The target is a glyoxalase-like domain-containing protein.

Target sequence: MTADSETRYPDIEIYLAKAPVASLDKWLGTAIGAEPLAPAGKGKWRTRGRLAGGEIPVLLVERAADGFASLWFDSAETPWPDDAACARAAAMQLGSEVRCSLGGWQPGDEPDRFLRVLPDGREEEIHWPDSGH

Starting minibinder sequence: SAKDFVKIAKRFLVRPFSKYYANIKSVIRIFIEEFEEGKISYKDFTKEELEVLLEFANKVLREIENDDVTARRLDKDDAERMRSIVEEMLAKQ

All structures and outcomes described here were predicted by computer, and none was measured in an experiment.

## D4L/F5S/R15V

The starting design served as the first parent sequence. In its helix 1, D4 and F5 lay against target W105, while loop residue R15 paired with target D112. Replacing all three was predicted to be damaging. L4 only grazed target P107 and G108, S5 made no lasting contact, and V15 rested on target D130. Lost tryptophan packing and the lost salt bridge could both have contributed.

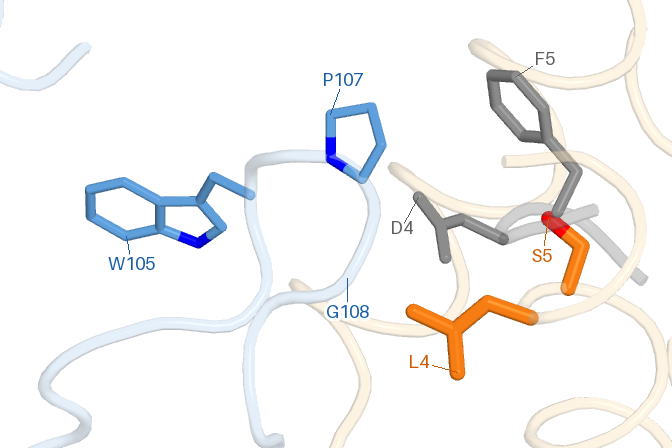
D4L/F5S near target W105, P107 and G108, with old side chains gray, new ones orange and target residues blue. Here and below, any dashes link polar atoms that lie close in one sampled model; some don't hold up in repeat predictions, and the text doesn't count them.

## R73L

Binder R73, in helix 4, formed a salt bridge with target E13 and leaned on target W72. Leucine was predicted to be severely damaging. The mutant could not be placed reliably, so its contacts were unknown, but the charge pair may have been an anchor.

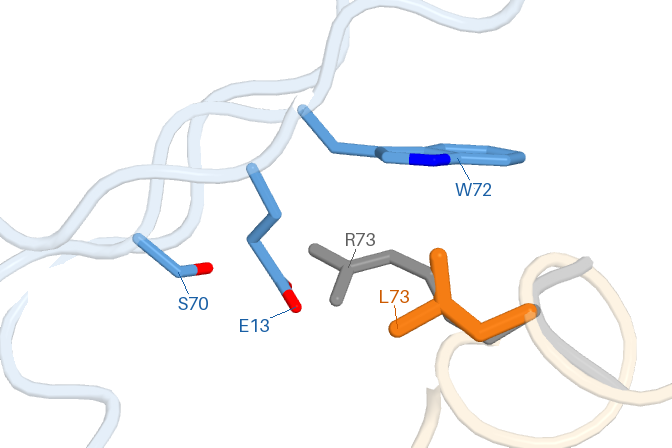
R73L laid onto the parent's pose, beside target E13, S70 and W72.

## K19M

Binder loop residue K19 lay among target Y15, A65, F114, W128 and D130, hydrogen bonding to the W128 backbone. The prediction for methionine was severely damaging. It kept most of the packing and added a backbone bond to target Y15, but lost the W128 bond and D130 contact. The site probably needed lysine's amino group as well as its hydrocarbon stem.

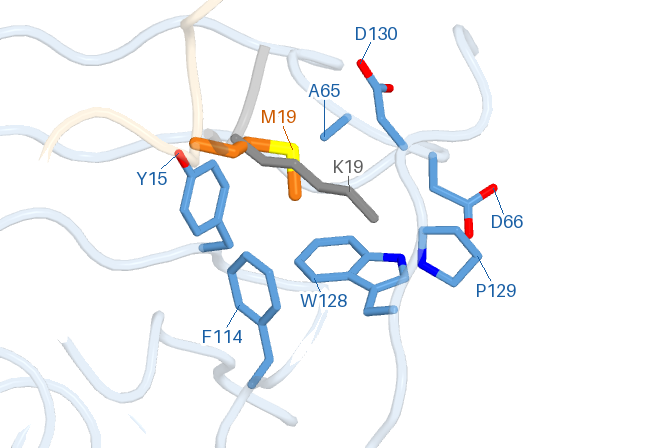
K19M among target Y15, A65, F114, W128 and D130.

## A22R

A22, in binder helix 2, scarcely reached target S101, G104 and W105. Arginine was predicted to be advantageous and entered the parent sequence. It formed salt bridges with target D11 and D83, bonded to the D11 backbone and touched Y9 and G103. Its length and charge apparently recruited an acidic patch beyond alanine's reach.

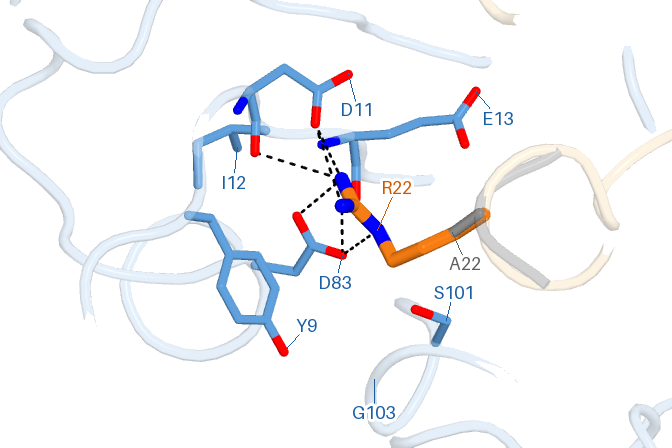
A22R with target Y9, D11, D83 and G103.

## R22I/E34A

In helix 2, binder R22 bridged target D11 and D83, while binder E34 merely brushed target P107. The double mutation was predicted to be tolerated, and the parent sequence stayed. I22 settled against target G103 and G104, A34 had no stable contact, and binder R11 gained a salt bridge with target E110. The new contacts may have offset the lost charge pairs.

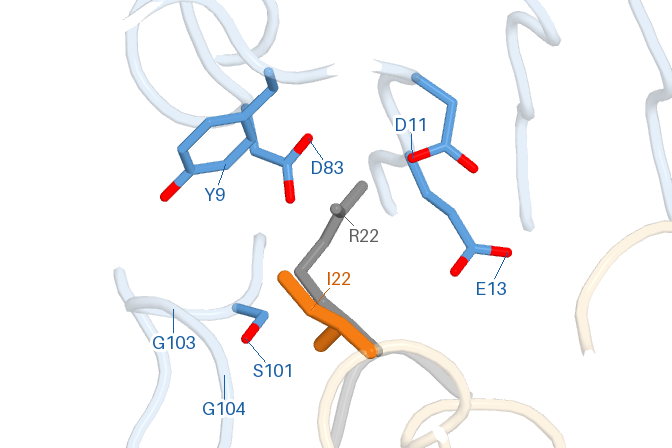
R22I with target D11, D83, G103 and G104.

## K19R/R22P/S26A

Binder K19 bonded to the backbone of target W128 and P129, binder R22 held the acidic patch, and binder S26 bonded to the backbone of target W105. Together these mutations were predicted to be severely damaging. R19 kept both of those bonds and reached target D66, but P22 lost the salt bridges and A26 the hydrogen bond. Proline may also have strained helix 2, though no single cause was isolated.

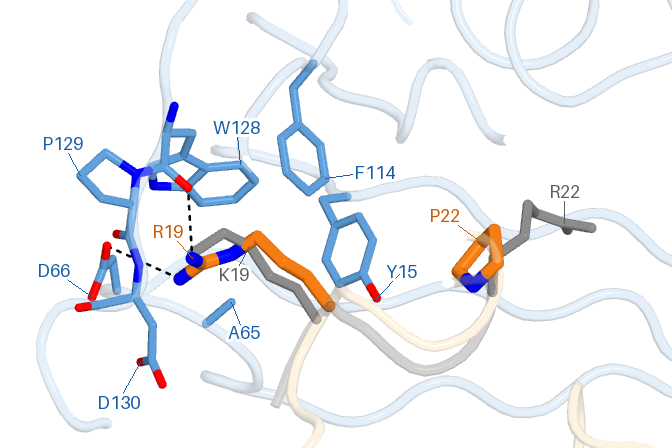
K19R/R22P, with target Y15, D66, F114, W128 and P129.

## R11K/R22A

Binder R11, in helix 1, touched target P111 and paired with D112, while binder R22 engaged target D11 and D83. This mutant was predicted to be tolerated but was not kept. K11 paired with target E110, A22 made only glancing contact, and binder R15 gained a bridge to target D112. Rearranged charge pairs perhaps compensated for losing R22.

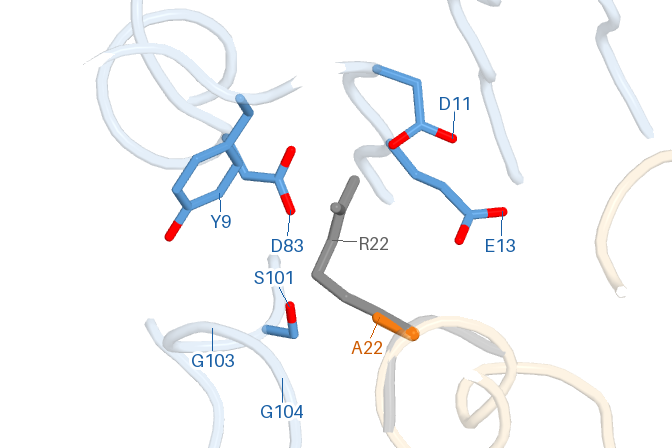
R22A near target D11, D83, S101 and G104.

## I8E/S18T/R72E

Binder I8, in helix 1, lay against target W105 and P111, and loop residue S18 skimmed target Y15, A64 and A65. Binder R72, in helix 4, touched target W72 close to the positive R46. Predicted to be advantageous, all three mutations joined the parent sequence. E8 still touched target W105, T18 met target A64 and A65, and E72 paired with target R46. Turning repulsion into attraction was a plausible reason, although this mutant could not apportion the credit.

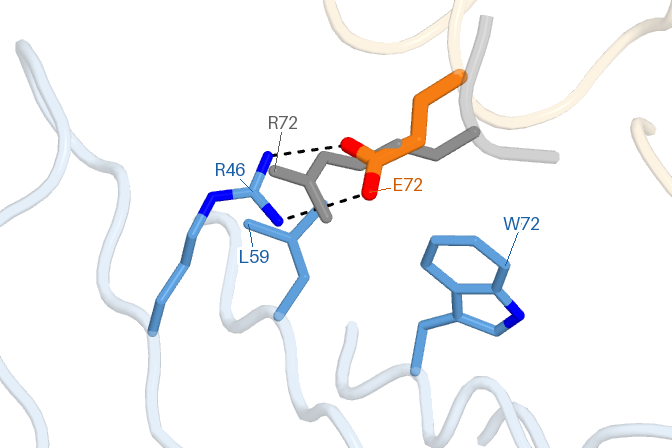
R72E beside target R46, L59 and W72.

## R11E

Binder R11 still contacted target P111 and D112. Reversing its charge was predicted to be tolerated, leaving the parent sequence unchanged. E11 had no persistent partner, while binder E8 gained a hydrogen bond to target W105. The salt bridge to D112 seemed dispensable from this position.

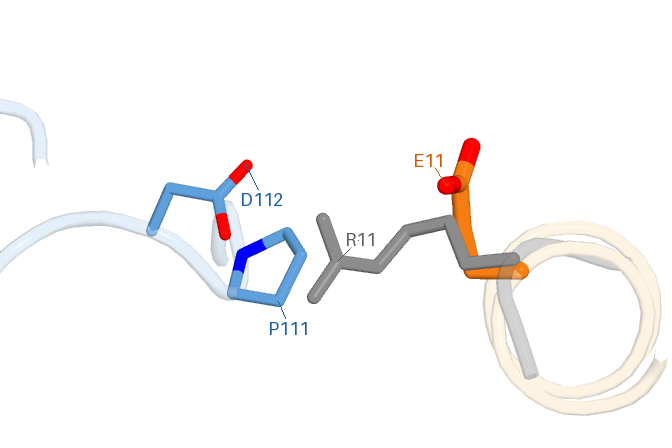
R11E near target P111 and D112.

## K19M/I30K/E72A

Binder K19 bonded to the target backbone, I30 in binder helix 2 covered target W105 through P107, and binder E72 paired with target R46. The combination came out as damaging in the prediction. M19 lost the bonds to target W128 and P129, K30 touched only target Q106, and A72 kept only target W72. Any of these losses could have mattered, and K19M had already been harmful alone.

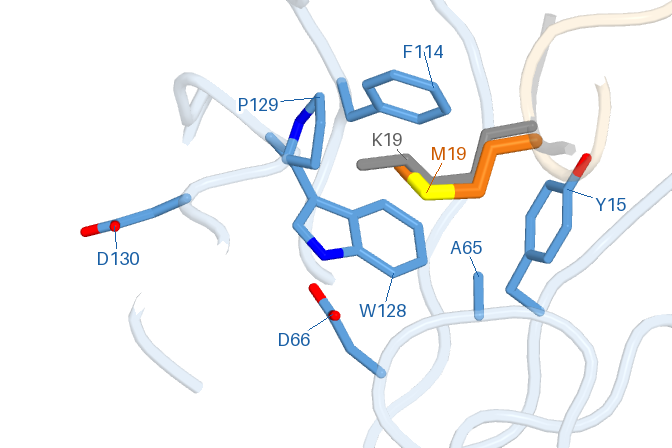
K19M with target Y15, F114, W128 and P129.

## N23F/R29E

In binder helix 2, N23 touched target W105, whereas R29 had no regular partner. This pair was predicted to be advantageous and was carried forward. F23 spread across target W105, D109 and P111, and binder F5 and E8 shifted from W105 to target P107. The aromatic ring probably filled this surface better, though E29, still without contacts, could have helped indirectly.

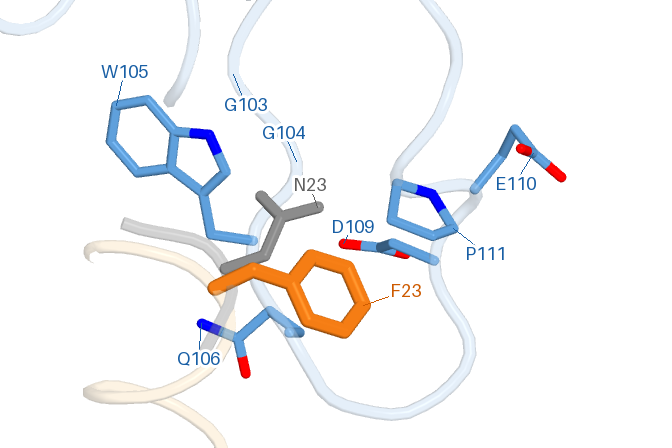
N23F against target W105, D109 and P111.

## E8A/V14T

In binder helix 1, E8 touched target P107 and bonded to the G108 backbone, while V14 had no consistent contact. The mutations were predicted to be damaging. A8 lay against target W105, as did binder D4 and F5, and T14 remained unengaged. The glutamate's bond may have positioned the helix, but threonine's weak helix preference could also have mattered.

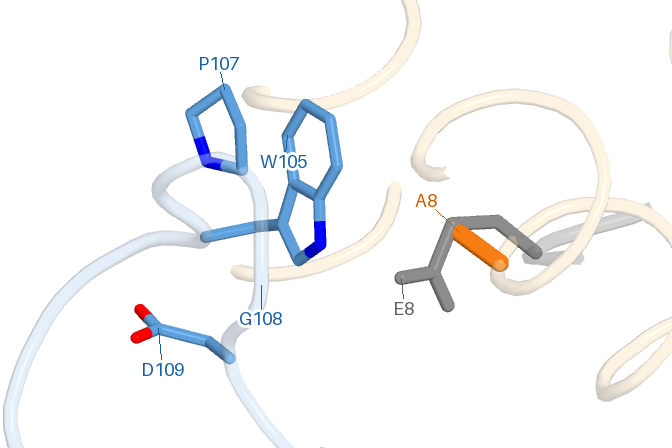
E8A near target W105, P107 and G108.

## E8I/R22I

Binder E8 held the backbone of target G108, and binder R22 bridged target D11 and D83. Two isoleucines were predicted to be severely damaging. I8 met target W105 and P111, and I22 met target G103 and G104. Since R22I had been tolerated in an earlier combination, the cost may have come from losing E8 or both polar attachments together.

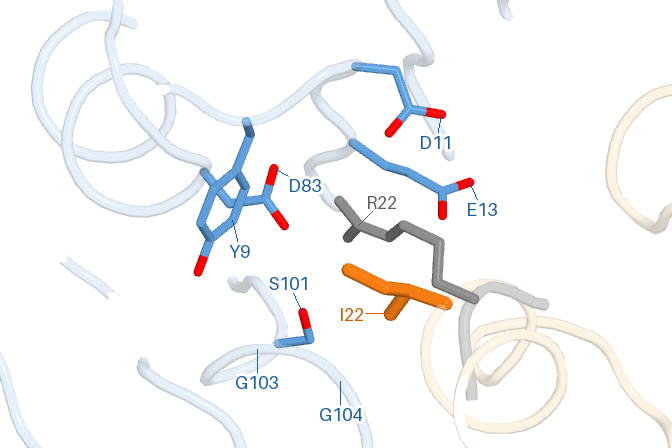
R22I beside target D11, D83, G103 and G104.

## R11I/T18M

Binder R11 rested on target P111, and binder T18 on target A64. The changes were predicted to be tolerated and were not retained. I11 hardly reached P111, while M18 added contact with target Y15. Neither position seemed demanding, although a small loss and gain could have cancelled.

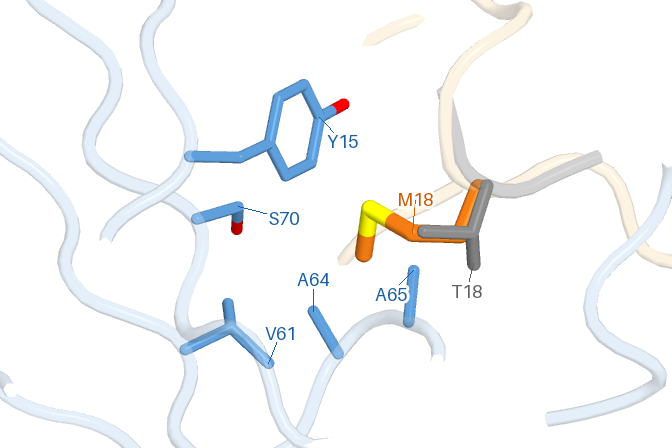
T18M beside target Y15, A64 and A65.

## P16K

P16, in the binder loop, leaned on target D130. Lysine was predicted to be neutral, so proline stayed. K16 made a backbone bond to D130 and bonded to the backbone of target H133. Contacts with that potentially mobile chain end may have been worth little.

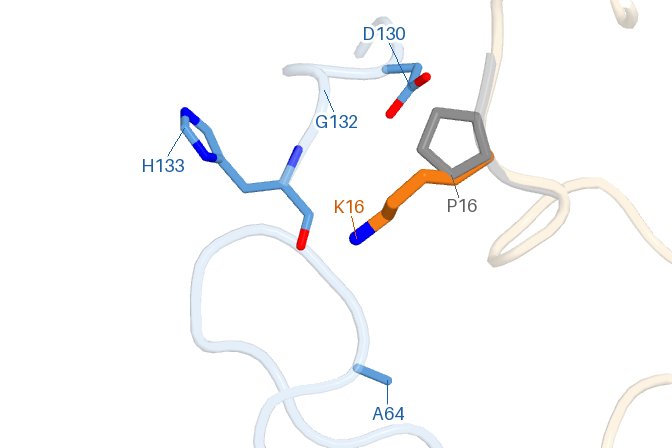
P16K near target D130, G132 and H133.

## R15H/D68T

Binder R15 paired with target D112, and D68 in binder helix 4 with target K44. Replacing both was predicted to be severely damaging. H15 rested on target D130, and T68 barely reached K44. Losing salt bridges in separate parts of the interface was the likely cause, with neither mutation tested alone.

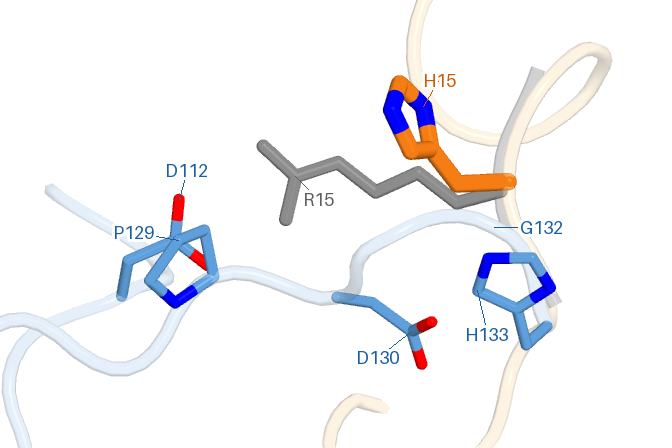
R15H near target D112 and D130.

## E72R

Binder E72 paired with target R46 and touched W72, near the target's negative D74. Restoring arginine was predicted to be severely damaging. R72 gained a bridge to D74 but again faced R46, and the contacts of binder helix 1 shifted. This single mutation suggested that complementing R46 mattered more than complementing D74.

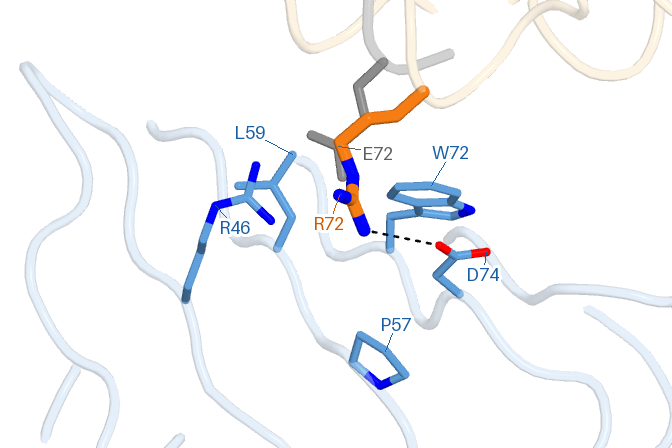
E72R among target R46, W72 and D74.

## What the predictions favored

The best design carried I8E/S18T/A22R/N23F/R29E/R72E and was predicted to be far better than the start, with a confidently modelled interface.

Final sequence: SAKDFVKEAKRFLVRPFTKYYRFIKSVIEIFIEEFEEGKISYKDFTKEELEVLLEFANKVLREIENDDVTAERLDKDDAERMRSIVEEMLAKQ

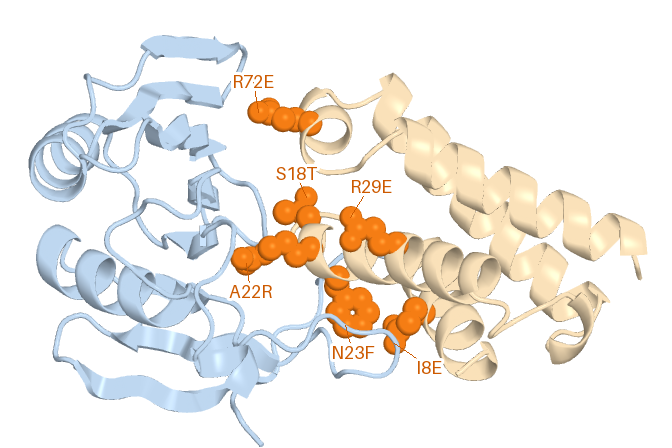
The final complex, with the target pale blue, the binder pale orange and the side chains that differ from the start as orange spheres.

Single mutations most clearly favored binder K19 bonding to the target backbone around W128, an acidic E72 facing target R46, and a basic R73 facing target E13. Binder R22 helped at target D11 and D83, although some combinations tolerated its loss.

Combined mutations suggested an aromatic residue at binder position 23 against target W105 and P111, glutamate at position 8 for the target G108 backbone, and keeping binder R15 and D68 opposite target D112 and K44. Binder positions 11, 16 and 18 appeared permissive.

The predictions argued against hydrophobic replacements for binder K19 or R73, positive charge beside target R46, and removing several polar attachments at once.